Researcher: How does a binder grip a surface where charged side chains crowd around small hydrophobic patches? Covering the patches is rewarding, but polar groups that lose their water need new partners. The target is a MoaD/ThiS family protein from Chloroflexota, and the binder is a nanobody, numbered sequentially along its chain.

Target: MRAHAKTLLFSGKDTMSVKIILRDEEYEVRAGQSVRSALEKLQIPPEAVLATREGELLTDDEILREGDVIKLVAVISGG

Starting nanobody: QVQLVESGGGLVQPGGSLRLSCAASRSLSSILSMGWYRQAPGKERESVASHNVALGPYYADSVKGRFTISRDNAKNTVYLQMNSLKPEDTAVYYCTTYERGGPDPSWGQGTQVTVSS

Modelled complex:
């Protein structure tokens, strides 16, 4: 007797979203773009934040994938 | 998508001032960030000033100290006060916003600013 058939999953492209968190705010952007591109669309200067995913720092060139949760940490600058 | 209408551009002499307005079609409470970009003939569009609800205002080095972004929530309008204008500030200025829930920003059609004698 075979195990239960697994449901075929189509690609997750239907939502194509990434959650970005900065302080108390959540932002939603499309997957498939770089961290830098997403930050620019949010009017967040890339030099003003550090991006993390699951506690690990990401470079600005890292490509965001569907379902990613990116936490931004503001960088204190002399002002 | 929210609709954005820029106004306040025009011709001004060097050293002069202008205030740009960007009227939004919906309450600013749903708008998480706003910004001003400019594009001069033959050049790439560049960020000039922005405001993000989590970070506050940010300015390009070329305009810092001369330009000020502000907003009036009651009028659903964002402003760019431009002082001590220089010929290098000549460009079409565009307003952009990012609304909660995304996923893409909205853009206005632009207003021309010309700084010339």
């Amino acid at each position: 007797m075979r195990a239960h058939a697994k449901t075929l999953l189509f690609s997750g492209k239907d939502t194509m979203s990434v959650k970005i968190i900065l302080r108390d705010e959540e932002y939603e952007v499309r997957a498939g773009q770089s961290v830098r591109s997403a930050l620019e669309k949010l009017q967040i200067p890339p030099e003003a934040v550090l991006a993390t995913r699951e506690g690990e720092l990401l470079t600005d060139d890292e490509i965001l994938r569907e379902g990613d949760v990116i936490k931004l940490v503001a960088v204190i600058s002399g002002g | 998508q929210v609709q954005l209408v820029e106004s306040g551009g025009g011709l001004v002499q060097p050293g002069g001032s202008l205030r740009l307005s960007c009227a939004a079609s919906r309450s600013l409470s749903s708008i998480l960030s706003m910004g001003w970009y400019r594009q001069a003939p033959g050049k790439e569009r560049e960020s000039v000033a922005s405001h993000n609800v989590a970070l506050g205002p940010y300015y390009a080095d070329s305009v810092k100290g001369r330009f000020t972004i502000s907003r009036d929530n009651a009028k659903n309008t964002v402003y760019l006060q431009m002082n001590s204008l220089k010929p290098e500030d000549t460009a079409v200025y565009y307003c952009t916003t990012y609304e909660r829930g995304g996923p893409d920003p909205s853009w206005g059609q632009g207003t021309q600013v010309t700084v010339s004698s």

Modeller: All the structures and binding effects here are predictions from assessing modelled interfaces, not measurements. Each round is compared with the template, the best design so far, which is initially the starting nanobody.

Researcher: What happens with L32I, S33D and G35S in CDR1, plus D104S in CDR3?

Modeller: The variant underperforms in silico, and its placement is uncertain. In the template, Leu32 rests against target Tyr27, Ser33 hydrogen-bonds to the target's Leu42 backbone, Gly35 grazes target Gln43, and Asp104 forms a salt bridge with target Arg30. Aspartate may suit a backbone contact less well than serine, but no change is isolated.

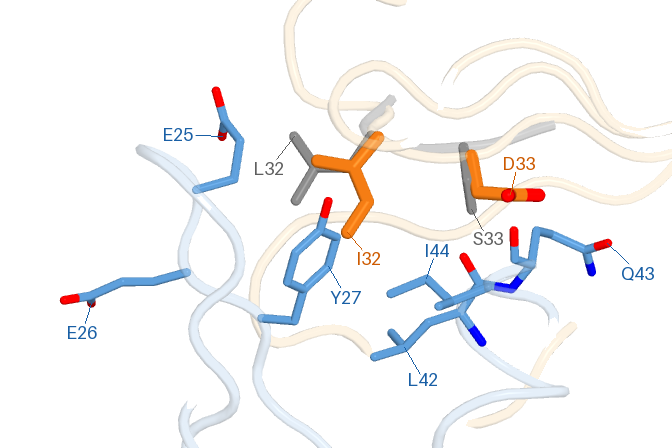
L32I and S33D near target Tyr27, Leu42 and Gln43, with the variant laid onto the template's pose; old side chains are gray, new ones orange and target residues blue. Dashes in these pictures mark polar contacts in a single prediction; the text follows the consensus of the predictions, so the two can differ.

Researcher: And Y98E, R100A, G102Y and D104Y, all in CDR3?

Modeller: They bring a large predicted loss, with no dependable pose. The template's Tyr98 lies against target Tyr27 and Leu42 and hydrogen-bonds to the Glu28 backbone, while Gly102 only skims Glu28. Its Arg100 and Asp104 pair with target Glu25 and Arg30. Removing an aromatic contact along with those charge pairs plausibly costs too much.

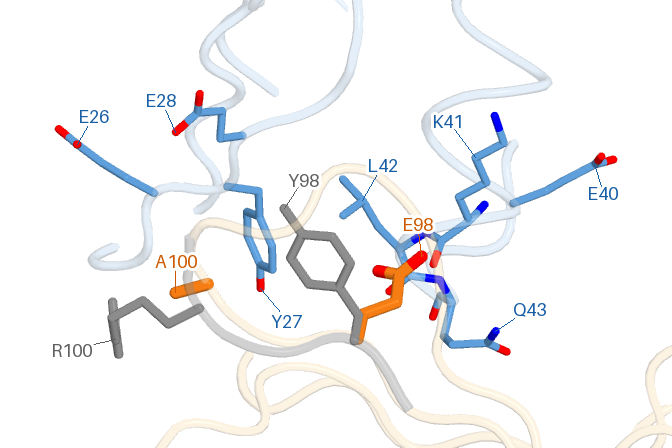
Y98E and R100A overlaid on the template's pose, near target Tyr27, Glu28 and Leu42.

Researcher: How do L32M, V53L, T96F and Y98V fare?

Modeller: This design scores far below the template and cannot be placed reliably. Valine lacks the reach and hydroxyl of Tyr98. The other changes alter side chains beside target Tyr27, Glu25 and Gln43, respectively, so staying hydrophobic is evidently no guarantee of a fit.

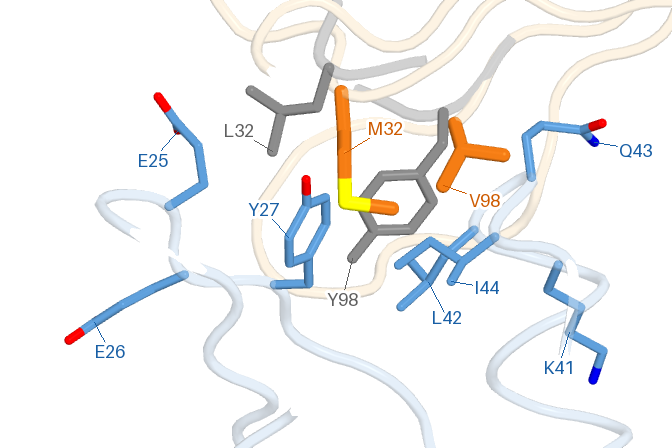
Y98V and L32M superimposed on the template's pose, with target Glu25, Tyr27 and Leu42.

Researcher: What about T96Q with D104S?

Modeller: The predicted loss is large, and the binding geometry is unresolved. The binder's Thr96 only brushes target Gln43, and serine cannot reproduce Asp104's salt bridge to target Arg30. Those contacts alone don't explain so steep a drop.

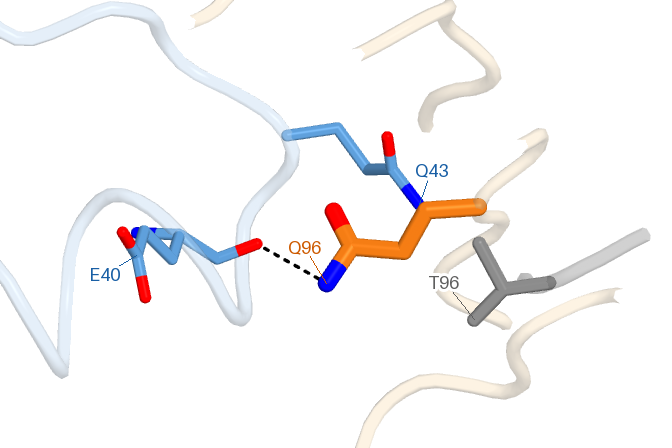
T96Q beside target Glu40 and Gln43.

Researcher: What does R100N with D104Y do?

Modeller: The pair scores below the template. Asn100 gives up the salt bridge to target Glu25 and hardly reaches Glu26 and Tyr27. Tyr104 still lies against target Arg30, with a hydrogen bond replacing the salt bridge. Target Ile44 also trades contact with binder Leu55 for Asn52. Neutral groups may compensate poorly for the lost charge pairs.

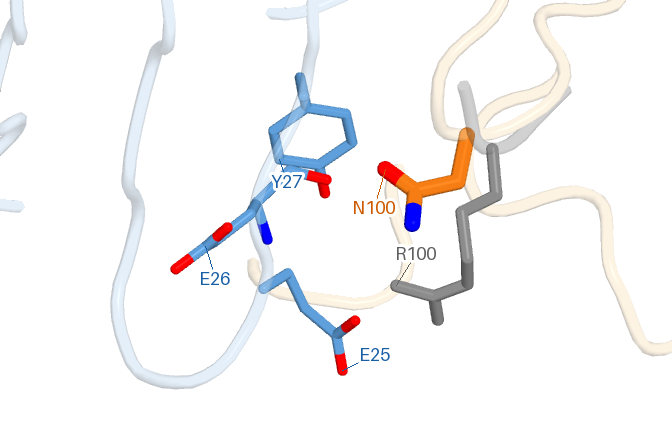
R100N with target Glu25, Glu26 and Tyr27.

Researcher: Suppose we combine L32M and Y98V with V53R and L55W in CDR2?

Modeller: That underperforms in silico, with no trustworthy pose. Arg53 could in principle pair with target Glu25, which Val53 touches. However, tryptophan may crowd the spot where Leu55 meets target Leu22 and Ile44, and the binder's Leu32 and Tyr98, both against target Tyr27, are replaced too.

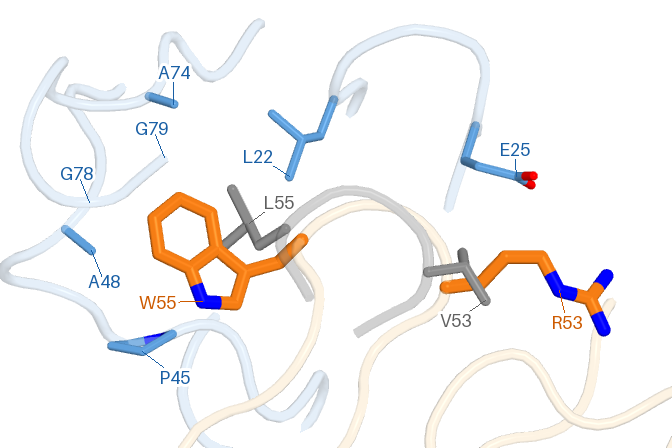
L55W and V53R near target Leu22, Glu25 and Pro45.

Researcher: What about Y98T alone?

Modeller: It gives a predicted loss and leaves the pose in doubt. Threonine keeps a hydroxyl, but is probably too short both to cover target Tyr27 and Leu42 and to reach the Glu28 backbone. This single change supports a role for the tyrosine itself.

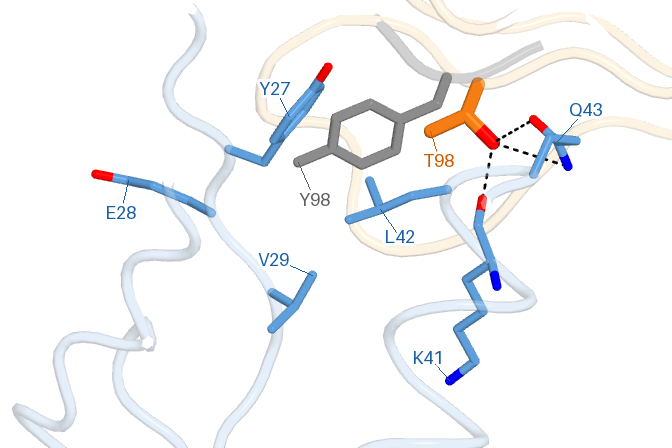
Y98T facing target Tyr27, Glu28 and Leu42.

Researcher: How does the set L32D, L55Y, P103D and D104F compare?

Modeller: It scores far below the template, without a settled placement. Aspartates replace the binder's nonpolar contacts with target Tyr27 and Arg30, and Phe104 has no charge to offer Arg30. Tyr55 brings a bigger ring to the target's Leu22 and Ile44 patch. Any of these could contribute.

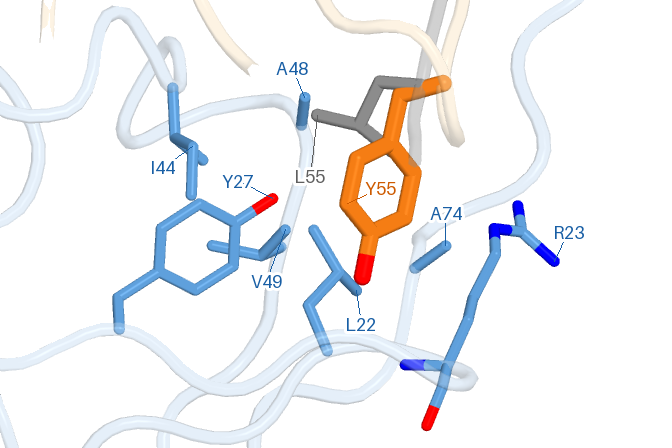
L55Y laid onto the template's pose, near target Leu22, Ile44 and Ala48.

Researcher: And G35K, Y58G, D104Y and P105G?

Modeller: In silico, this variant underperforms badly, and no clear pose emerges. The glycines remove Tyr58's contacts with target Pro45 and Glu47 and Pro105's contact with target Lys41, and may loosen the loops. Lys35 adds bulk near target Gln43, while Asp104's charge goes too.

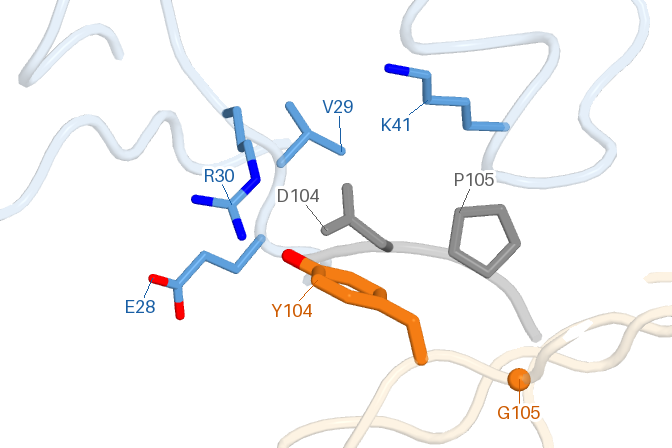
D104Y and P105G overlaid on the template's pose, with target Arg30 and Lys41.

Researcher: What follows from L55S and P103G?

Modeller: A predicted loss follows, though the geometry is uncertain. Serine offers little to cover target Leu22 and Ile44, and glycine lacks the ring that Pro103 sets against target Arg30. Reduced nonpolar contact is a reasonable explanation at either position.

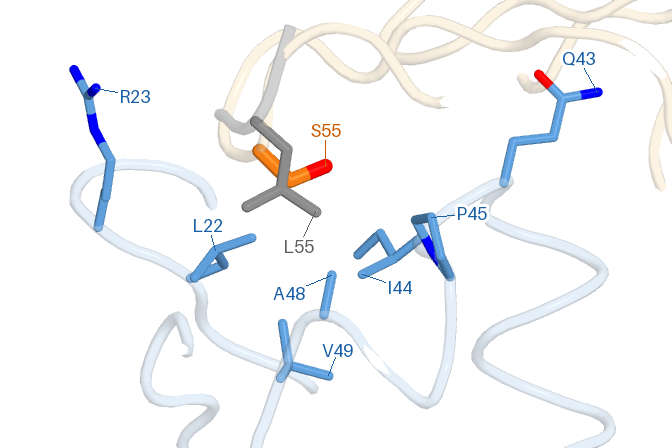
L55S near target Leu22, Ile44 and Pro45.

Researcher: Where do N52I and P105E leave us?

Modeller: The design scores below the template and has no reliable pose. The binder's Asn52 hydrogen-bonds to target Tyr27 and the Leu42 backbone, which isoleucine's side chain cannot do. Glu105 might attract target Lys41, which Pro105 touches, but any such benefit isn't enough.

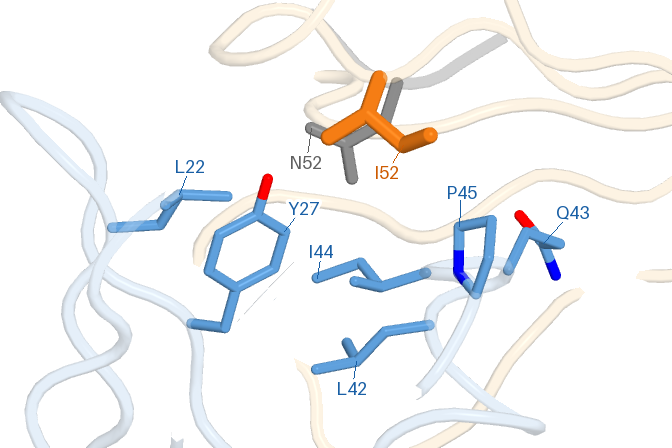
N52I among target Tyr27, Leu42 and Ile44.

Researcher: And P105Y by itself?

Modeller: It underperforms in silico, with an ill-defined placement. The compact Pro105 sits against target Lys41. A large aromatic ring may fit poorly there, although no dependable new contacts are available to confirm that.

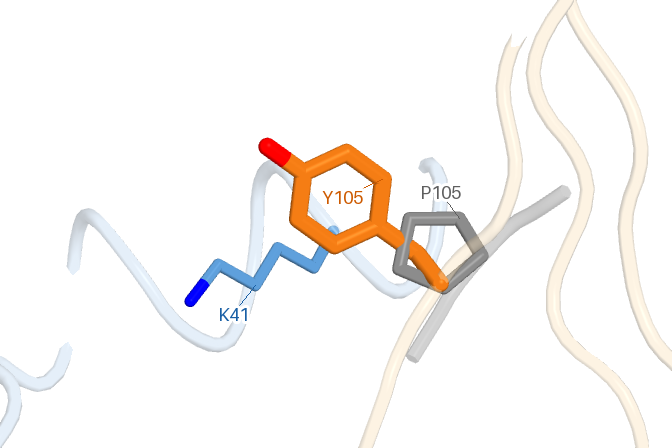
P105Y beside target Lys41.

Researcher: What about M34E with D104G?

Modeller: The pair scores about level with the template, which stays. Glu34, like Met34, only grazes target Gln43, and Gly104 loses the Arg30 salt bridge. Elsewhere, binder Leu32 gains target Glu25 as Val53 loses it, Leu55 exchanges target Ile44 for Val49 and Ala74, and Asn52 loses its bond to the Leu42 backbone. The Arg30 bridge therefore seems dispensable in this setting.

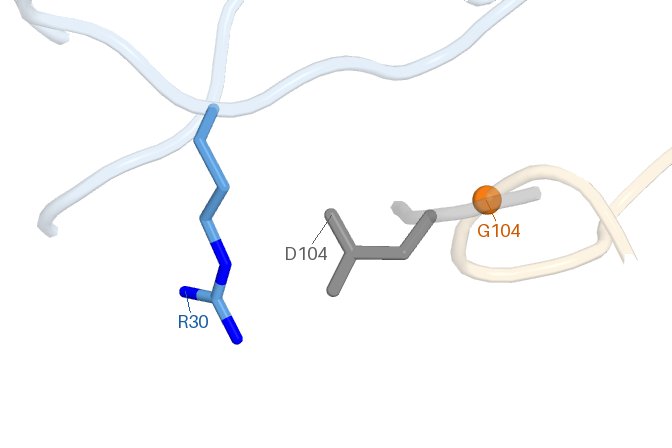
D104G opposite target Arg30.

Researcher: How do L32H, A54W, L55S and R100M do?

Modeller: The predicted loss is large, and the binder finds no convincing position. The template's little Ala54 nestles against target Leu22 while its backbone hydrogen-bonds to Arg23, an approach tryptophan could obstruct. The binder also loses the leucines that meet target Tyr27 and Ile44, and the charge that pairs with Glu25.

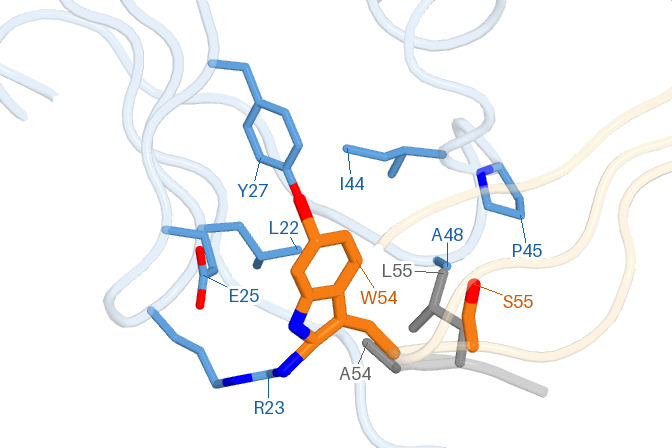
A54W and L55S near target Leu22, Arg23 and Ile44.

Researcher: What does N52W do alone?

Modeller: It scores far below the template, with the pose unresolved. Tryptophan probably cannot fit where asparagine's small amide links target Tyr27 and the Leu42 backbone. That agrees with the isoleucine round, and here the change is isolated.

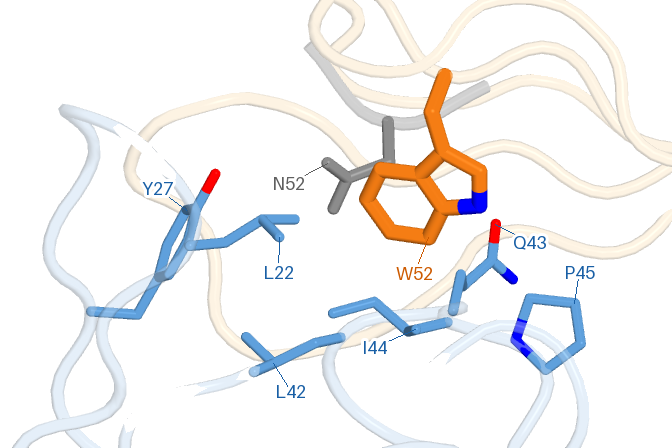
N52W with target Tyr27, Leu42 and Ile44.

Researcher: And S33H alone?

Modeller: This underperforms by a wide margin in silico and gives no credible placement. The binder's Ser33 bonds to the target's Leu42 backbone while lying against Gln43. Histidine can hydrogen-bond too, so its size and geometry are the likelier problem.

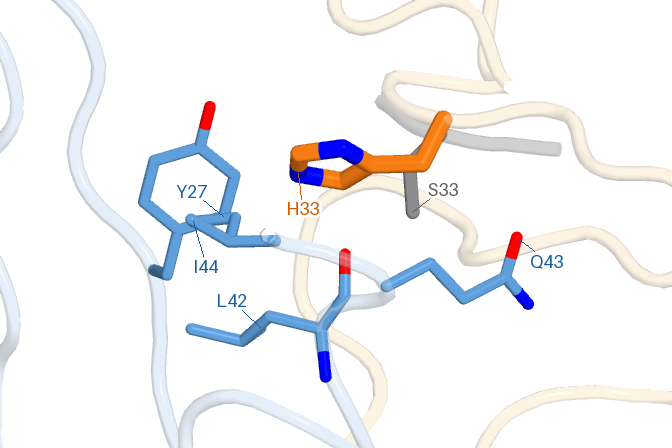
S33H next to target Leu42 and Gln43.

Researcher: What comes of G56P in CDR2 with P105A?

Modeller: The pair outperforms the template in silico and replaces it. Position 56 has no persistent target contact before or after, and Ala105 retreats to a light touch on target Lys41. Binder Asn52 now also rests against target Tyr27 and Ile44, while Tyr58 loses its hydrogen bond to target Glu47. Proline may steady CDR2, or alanine may let CDR3 settle; the contacts don't decide.

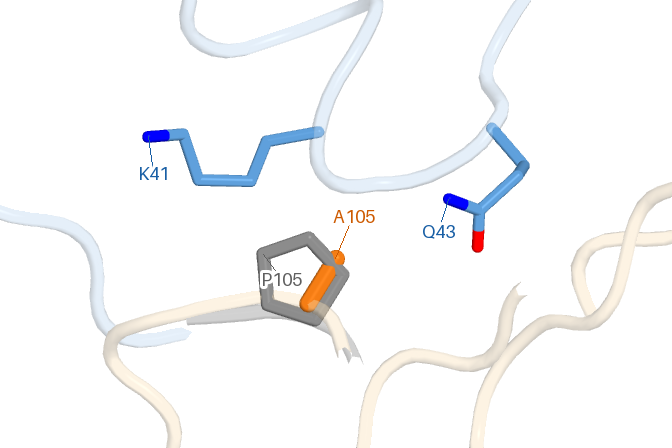
P105A near target Lys41 and Gln43.

Researcher: On that template, what about M34L, Y58M, T96K and P103W?

Modeller: They give a predicted gain and are all carried forward. Lys96 goes beyond threonine's glancing contact, lying along target Gln43, bonding to it through backbone, and hydrogen-bonding to the Glu40 backbone. Trp103 keeps proline's contacts with target Val29 and Arg30, adds Lys13 and Ser17, and makes a backbone hydrogen bond to Lys41. Met58 extends from target Pro45 to Ala48, while Leu34 remains marginal.

Binder Ser33 and Gly35 gain backbone bonds to target Gln43, and Ala54 reaches Glu25, although Ser50 draws away from Gln43 and Tyr98 from Tyr27. Broader coverage and better polar pairing plausibly help, but the credit is shared.

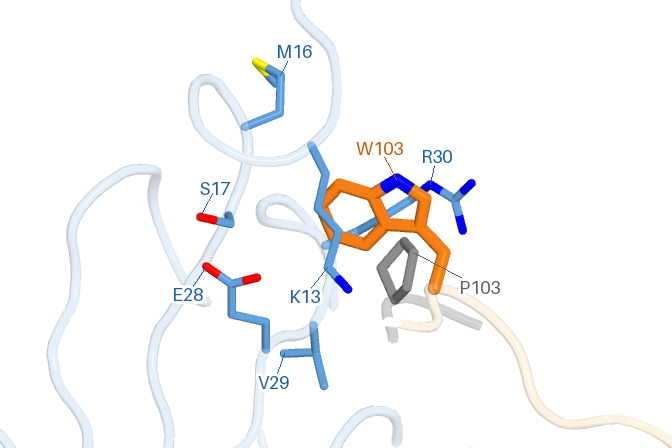
P103W with target Lys13, Ser17, Val29 and Arg30.

Researcher: What does S50R in CDR2 do?

Modeller: It scores above the template and is kept. Serine scarcely reaches target Gln43 and Pro45, whereas arginine lies against both. No salt bridge appears, so the benefit probably comes from its length filling the gap. The gain holds even though binder Gly101 and Trp103 lose their contacts with target Lys13.

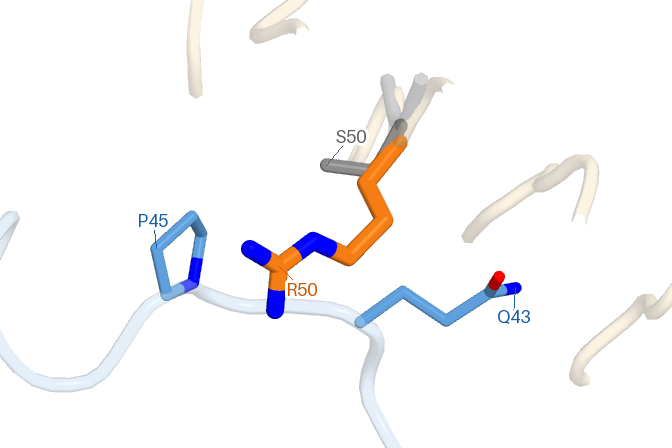
S50R beside target Gln43 and Pro45.

Researcher: Which design is best overall?

Modeller: This last one, carrying M34L, S50R, G56P, Y58M, T96K, P103W and P105A. It scores far above the starting nanobody, though its predicted interface is only moderately certain.

Final nanobody: QVQLVESGGGLVQPGGSLRLSCAASRSLSSILSLGWYRQAPGKERESVARHNVALPPMYADSVKGRFTISRDNAKNTVYLQMNSLKPEDTAVYYCKTYERGGWDASWGQGTQVTVSS

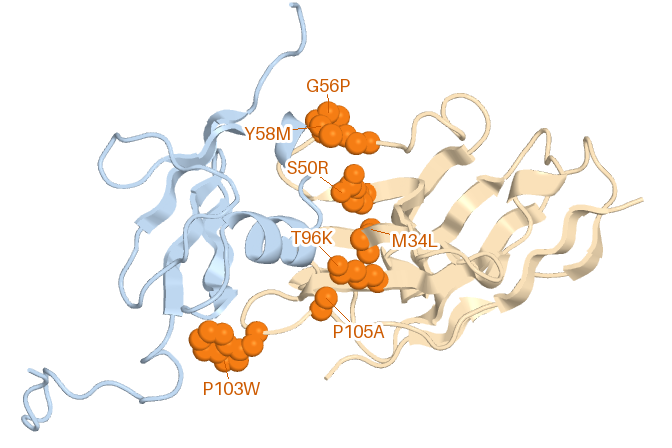
The whole final complex, with the target pale blue, the binder pale orange and side chains that differ from the start as orange spheres.

Researcher: So what does this target want from a binder?

Modeller: The predictions favor a close fit around the target's stretch from Glu40 to Pro45, especially Gln43, which binder Ser33, Gly35, Tyr37, Arg50 and Lys96 surround. They favor small polar side chains at binder positions 33 and 52, bonding to the target's Leu42 backbone, tyrosine at 98 against target Leu42, and a long side chain at 50. Single changes support each of those four positions.

With less certainty, since these were changed only in groups, they favor binder Leu32 on target Tyr27, Ala54 and Leu55 at the Leu22 and Ile44 patch, Met58 over Pro45 and Ala48, Lys96 reaching the Glu40 backbone, and Trp103 across Val29 and Arg30. Binder Arg100 and Asp104 complement target Glu25 and Arg30, although the latter pairing appears negotiable. What the predictions discourage is bulky rings at binder positions 33, 52 and 105, and a short side chain at 98.